Side-chain swaps in a minibinder against SecB

The target is the protein-export chaperone SecB from Selenomonas, possibly a single domain of it.

Target sequence: MKMNIMTEYHSPLILEMLEIVEGVFKKKDSDADEIDLIIRPQYSIEQQGDDLYSVTLSLTLSATNEEIYIHVKGKALFHTTSEHQALIQKNTLAIMFPYLRSYITSLTAQPGVTPIVLPPMNIVAMLEELEKS

Starting binder sequence: SEVIEFILELVEELVEEEFEKGKKEFKKQKGPLEMSFSYIFKFEDEDNGDKYKVDVVLVLTKDDDDDDDDDDDIEYEYFILALKKVN

Structure prediction before any mutation:
Amino acid sequence: MKMNIMTEYHSPLILEMLEIVEGVFKKKDSDADEIDLIIRPQYSIEQQGDDLYSVTLSLTLSATNEEIYIHVKGKALFHTTSEHQALIQKNTLAIMFPYLRSYITSLTAQPGVTPIVLPPMNIVAMLEELEKS
Amino acid sequence: SEVIEFILELVEELVEEEFEKGKKEFKKQKGPLEMSFSYIFKFEDEDNGDKYKVDVVLVLTKDDDDDDDDDDDIEYEYFILALKKVN
Repeated sequence: MKMNIMTEYHSPLILEMLEIVEGVFKKKDSDADEIDLIIRPQYSIEQQGDDLYSVTLSLTLSATNEEIYIHVKGKALFHTTSEHQALIQKNTLAIMFPYLRSYITSLTAQPGVTPIVLPPMNIVAMLEELEKS
Repeated sequence: SEVIEFILELVEELVEEEFEKGKKEFKKQKGPLEMSFSYIFKFEDEDNGDKYKVDVVLVLTKDDDDDDDDDDDIEYEYFILALKKVN
């Protein structure tokens, strides 16, 4: 099987800084063996200069019975010459999400408590959630 | 399907080639910990003319614990954001 191949984009995007600015973990006593979590992302971007963007990504995780509530917010500074907003969003999500995931693991680690570890988030699914707003 | 699996193997090979180019670009930047690139890979099956399109994000990372100039510590991960038959 032979394919003709063409490559159209390669826009570099550079993470210059990332800071977790909000972190909340609230837990109620529960006898449940399994807890279903709903993940709600929020994303915003502000251009701060030529080729410089400040991005805010929040992840809010909650259980349907309010057994668990988690909220984390990261702010990051990115440099890119790209003007394609959809590409900037995809790239910033890919870079920022692992940091927020790692922070949630640390935030929820306690003696005698299994930490909450998010699975590798499907970026397509996260983009779909953002489009619902 | 057999065609989709073949395309995914091609994407892996293309990503490895783009990674080597991206390492060079990463070295030019002063002090970044991560750099990303976006691609649309387009494939046309030479036998039947079917066309496929794959959206990919490639992320390069550098271990901040190593302050020397050795570029062997640059790693990558990639994400397929969409794969679809165009015709």

All structures and effects described here come from calculation, and none from experiment.

1. L81→F improves predicted binding. In the binder's third strand, leucine lies against K90 and I123 of the target helices; phenylalanine keeps both and also reaches V124 and L127. The larger ring probably covers more of this hydrophobic patch. Elsewhere, binder L33 gains side-chain contact and a backbone hydrogen bond with target L15. This mutant becomes the reference.

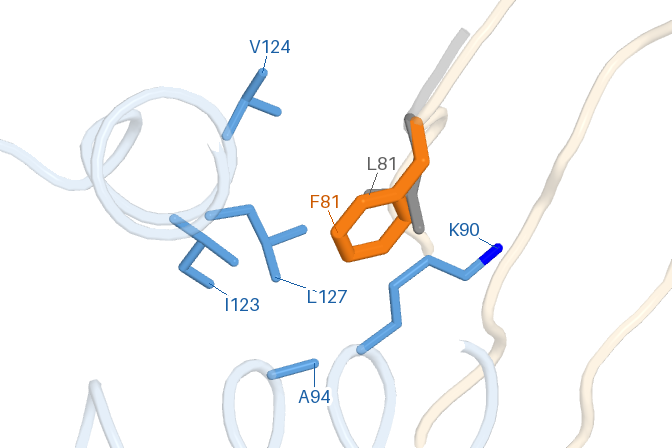
L81→F near target K90, I123, V124 and L127, with the old side chain gray, the new one orange and target residues blue. These views use one predicted model apiece and draw its polar contacts as dashes; some don't hold up in repeat predictions, and the text doesn't count them.

2. V3→A + M35→F + F79→Q sends computed binding sharply down. In the reference, V3 in the binder's helix touches target M1, M35 in the first strand meets target P12 and I14, and F79 in the third strand covers target A94 and I123. The mutant cannot be placed reliably on the target. Three nonpolar contacts change in size or polarity at once, so no single swap can be blamed.

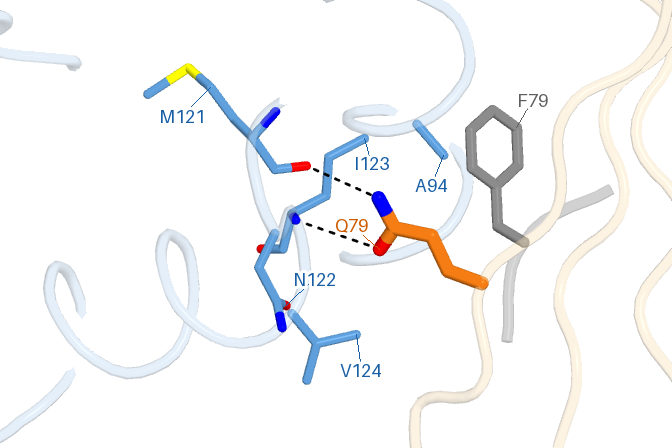
F79→Q beside target A94, I123 and V124.

3. F37→M + S38→A + D45→V is strongly disfavored by the calculation. All three sit in the binder's first strand, where F37 contacts target P12, S38 hydrogen-bonds to target N91 and the H10 backbone, and D45 touches target M3. No dependable complex emerges. Alanine cannot make serine's side-chain hydrogen bond, but that is only one possible cause.

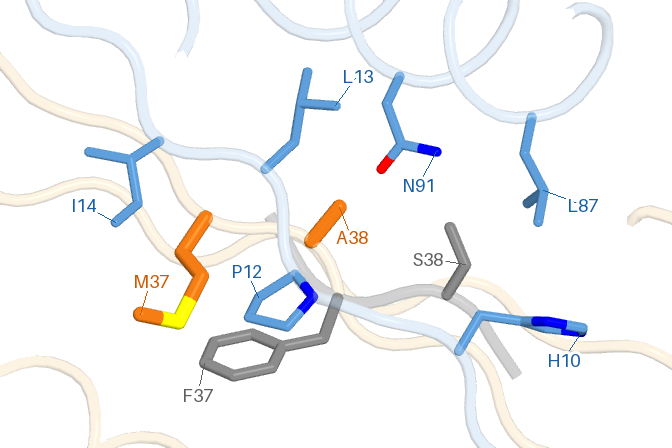
S38→A and F37→M laid onto the reference pose, near target H10, P12 and N91.

4. F37→Y gives a predicted loss. Either ring rests against target P12 from the first strand, and the added hydroxyl finds no hydrogen-bond partner on the target. Binder Q29 and L33 lose their contacts with target I14 and L15, while binder S36 packs closer to target N91. The site may prefer a wholly nonpolar ring, though the retained P12 contact explains little.

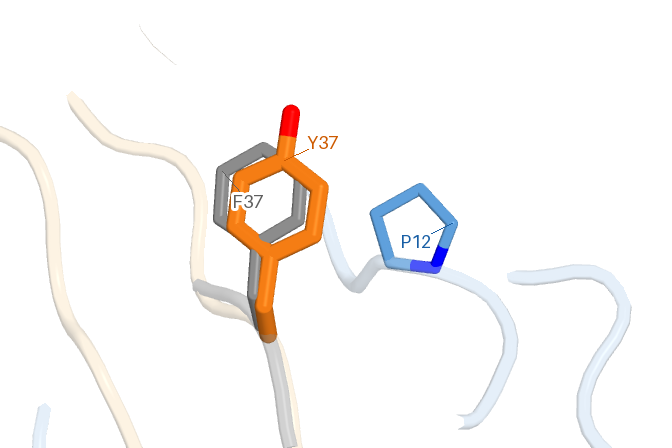
F37→Y against target P12.

5. With E18→L, predicted binding is reduced. The glutamate, in the binder's helix, lies against target Y9 and hydrogen-bonds to it, whereas leucine makes no lasting target contact. Binder L14 and L33 also part from target I5 and L15. A polar partner for the tyrosine appears more useful here than extra hydrophobic surface.

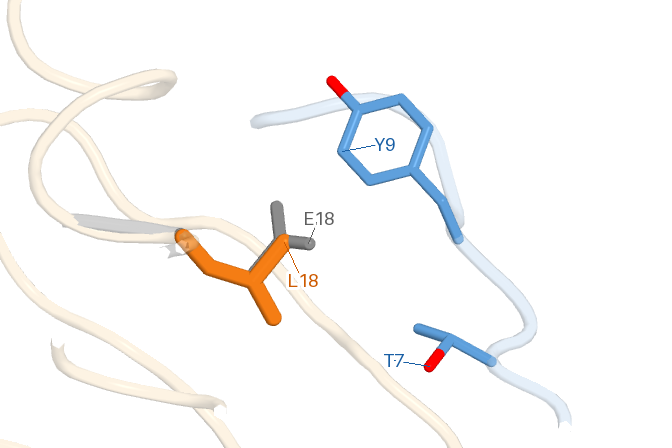
E18→L near target T7 and Y9.

6. The S38→N mutant is expected to be a weaker binder. Asparagine preserves the first strand's backbone pairing with target H10 and adds contact with target L87, but serine's hydrogen bond to target N91 disappears, as does the backbone bond from binder L33 to target L15. Polarity alone seems insufficient: the short hydroxyl probably has the right reach for N91.

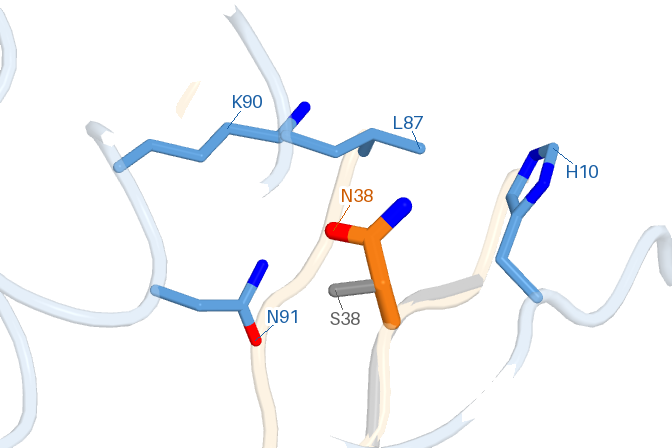
S38→N among target H10, L87 and N91.

7. E34→A + F79→Y + F81→Y leaves predicted binding essentially unchanged. In the binder's first strand, A34 stays paired with target L15 but gives up glutamate's contact and hydrogen bond with target Y99. In the third, Y79 still covers target A94 and I123, while Y81 trades target V124 and L127 for a hydrogen bond to the K90 backbone. Gains and losses may offset each other, and the reference stays as it is.

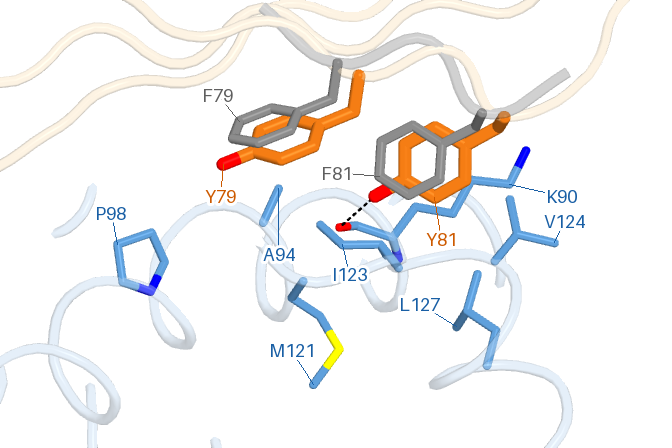
F81→Y and F79→Y facing target K90, A94, I123, V124 and L127.

8. S36→L causes a large predicted loss. This first-strand serine pairs with the target L13 backbone, touches target I95 and hydrogen-bonds to target N91. Leucine keeps the pairing and contacts all three residues, but loses the bond to N91. Binder V57, V59 and F79 also come away from target N91, I95 and A94, respectively, suggesting that the bulkier side chain wedges the binder's sheet off the target helix.

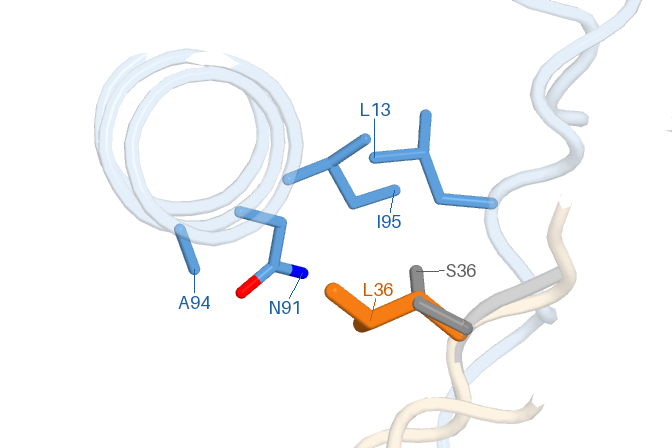
S36→L among target L13, N91, A94 and I95.

9. For F79→Y alone, computed binding holds about level. Tyrosine meets target A94 and I123 from the third strand just as phenylalanine does. The ring presumably supplies the contact, with the hydroxyl tolerated but adding nothing evident. The reference keeps F79.

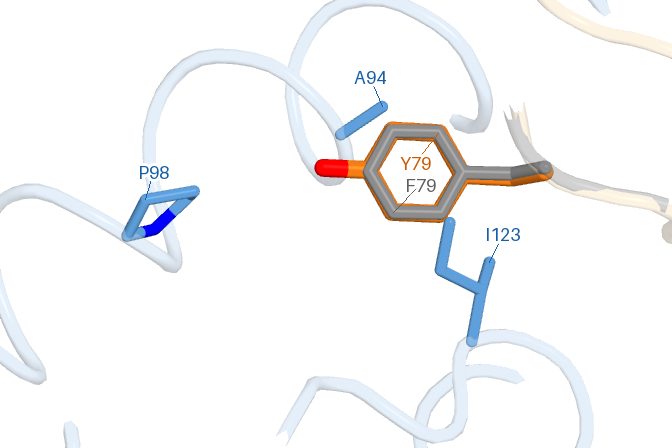
F79→Y beside target A94, P98 and I123.

10. Computed binding falls steeply with S38→L. The serine sits between target H10 and N91, and with leucine in its place the calculation finds no convincing bound arrangement. Leucine is larger and cannot hydrogen-bond to N91 through its side chain. Together with the asparagine mutant, this points to a need for a small polar residue.

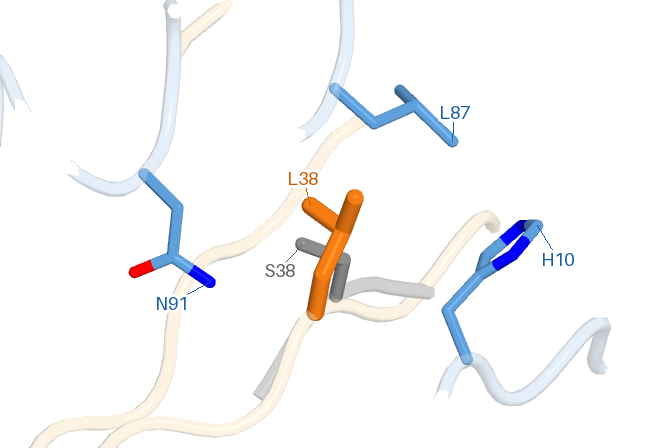
S38→L near target H10, L87 and N91.

11. E34→A on its own brings no clear predicted gain or loss. The pose shifts, however: glutamate paired with target L15 and bonded to Y99, whereas alanine pairs with target L13 and touches N91 and I95. Binder P32 takes over the L15 and Y99 contacts, while binder L33 and I7 leave target L15 and M3. The strand apparently slides into another register, so this is more than a test of one hydrogen bond. E34 is retained.

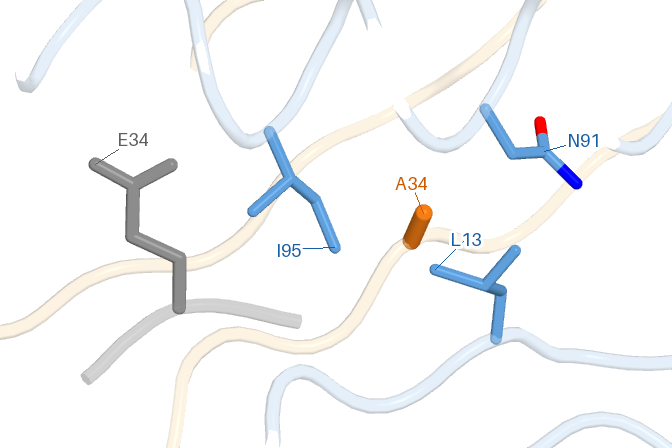
E34→A near target L13, N91 and I95, with the old binder laid onto the new pose.

12. E44→D is expected to make a far weaker binder. The glutamate's only target contact is a backbone hydrogen bond from the first strand to N4, yet the mutant yields no trustworthy complex. The contacts do not explain this. Aspartate is generally less comfortable in β-strands and may destabilize the pairing, despite keeping the charge.

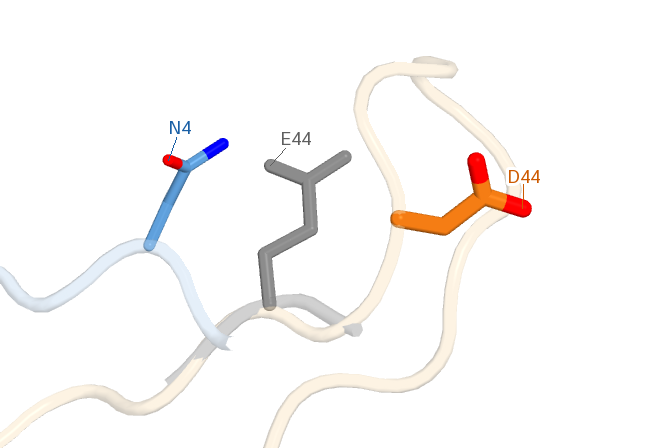
E44→D laid onto the reference pose beside target N4.

13. F6→Y + L33→M + F81→P is disfavored by the calculation. In the binder's helix, Y6 keeps contact with target M1 and M3 and adds a hydrogen bond to the M1 backbone. In the loop, M33 loses leucine's hold on target L15 and M17. P81 still meets target K90 and I123 but no longer V124 or L127, and binder K42 loses its packing against target M6. Proline suits strands poorly, but its share of the loss cannot be separated.

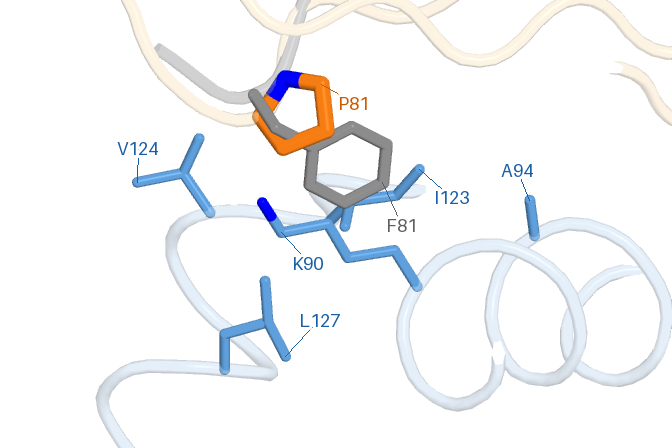
F81→P facing target K90, I123, V124 and L127.

14. With S36→F + I40→H + E46→Q, predicted binding is greatly reduced. In the reference, first-strand S36 and I40 pair with target L13 and E8, and loop residue E46 pairs with target K2 and touches N4. The mutant has no reliable placement. Crowding at position 36 would agree with the leucine result, although the other swaps may contribute.

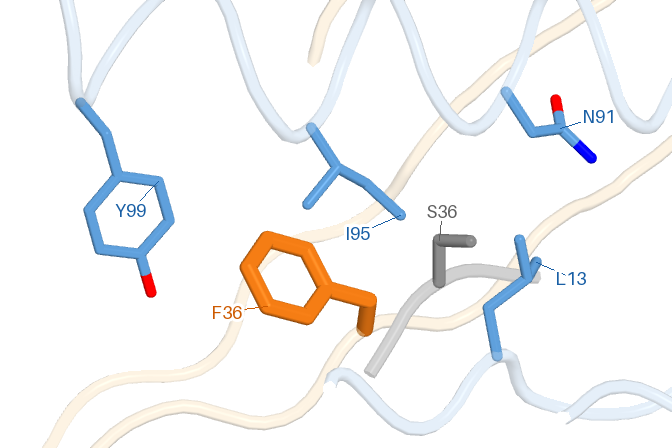
S36→F among target L13, N91, I95 and Y99.

15. L14→Y lowers computed binding. Both side chains reach target I5 from the binder's helix, so the contacts offer no clear reason. A compact aliphatic residue may simply fit better than a long ring with a polar tip.

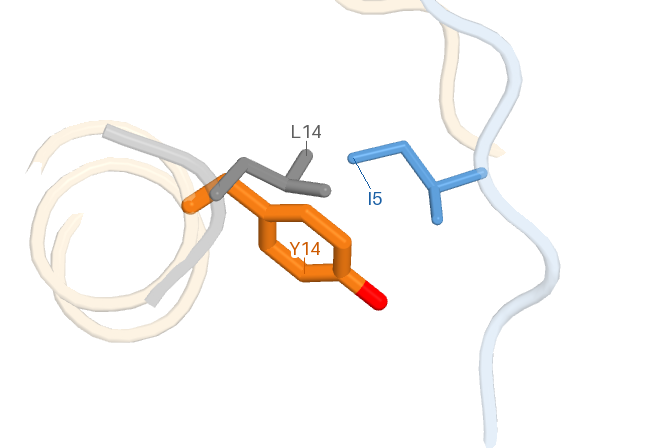
L14→Y against target I5.

16. After I40→S, predicted binding is about the same. Serine keeps the first strand's backbone bond to target E8 but loses isoleucine's side-chain contact with it, and binder L33 parts from target L15. The backbone seems to matter more than the side chain at position 40. The swap is not carried forward.

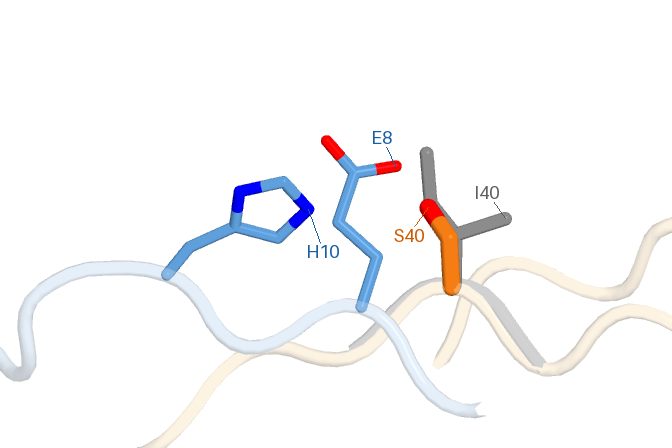
I40→S near target E8 and H10.

17. F6→Y + L33→P + T61→R is favored by the calculation. Y6 again adds a hydrogen bond from the helix to the target M1 backbone. In the loop, P33 still touches target L15 but loses the backbone bond to it and the contact with target M17. Position 61, in the second strand, has no persistent target contact before or after, and binder S36 gains packing against target N91. The new bond may help, but Y6 also appeared in a disfavored mutant, and no swap is isolated. All three enter the reference.

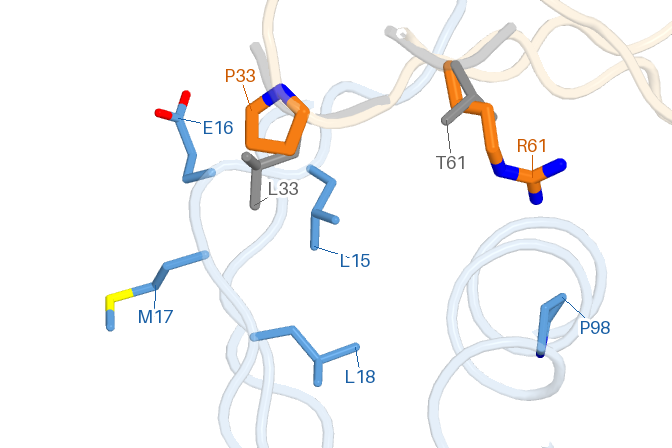
L33→P and T61→R near target L15, E16, M17 and P98.

18. P32→A yields a predicted gain. The proline, in the loop before the binder's first strand, rests on target I14, while alanine only grazes I14 and L15. Added contact therefore does not explain the result; replacing one of two adjacent prolines may let the loop settle more easily. This mutant becomes the reference.

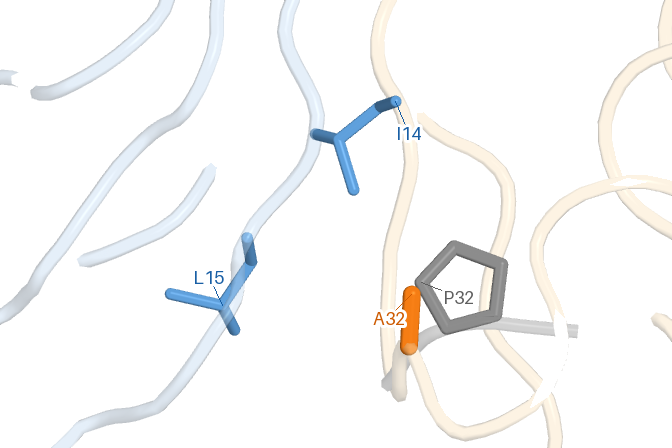
P32→A beside target I14 and L15.

The best design overall carries F6→Y + P32→A + L33→P + T61→R + L81→F. Its complex is modelled with confidence, and it is expected to be a much stronger binder than the starting design.

Final binder sequence: SEVIEYILELVEELVEEEFEKGKKEFKKQKGAPEMSFSYIFKFEDEDNGDKYKVDVVLVLRKDDDDDDDDDDDIEYEYFIFALKKVN

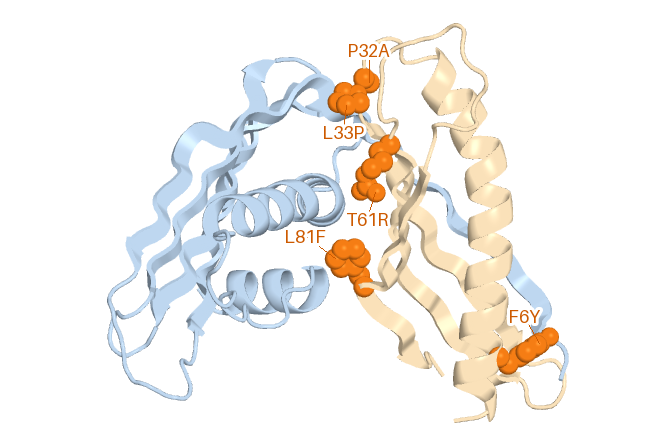
The final complex, with the target pale blue, the binder pale orange and side chains that differ from the start as orange spheres.

The predictions favor a binder that pairs its backbone, from E34 to E46, with the target's N-terminal stretch from L15 back to K2. Along this strand they favor small hydroxyl side chains at binder positions 36 and 38, both bonded to target N91, with phenylalanine at 37 and glutamate at 44. Position 40 tolerates serine, and 34 tolerates alanine, though the register may shift.

On one side, the favored designs lay binder Y6, I7, L10 and L14 over target M1, M3 and I5, with E18 bonded to target Y9. On the other, aromatic rings at binder positions 79 and 81 cover target A94, K90, I123 and L127. Salt bridges from binder K42 to target E8 and binder D55 to target K90 are present but untested. The calculation also prefers alanine at binder position 32 when proline follows. It disfavors larger side chains at 36 and 38, tyrosine at 14 or 37, leucine at 18 and aspartate at 44.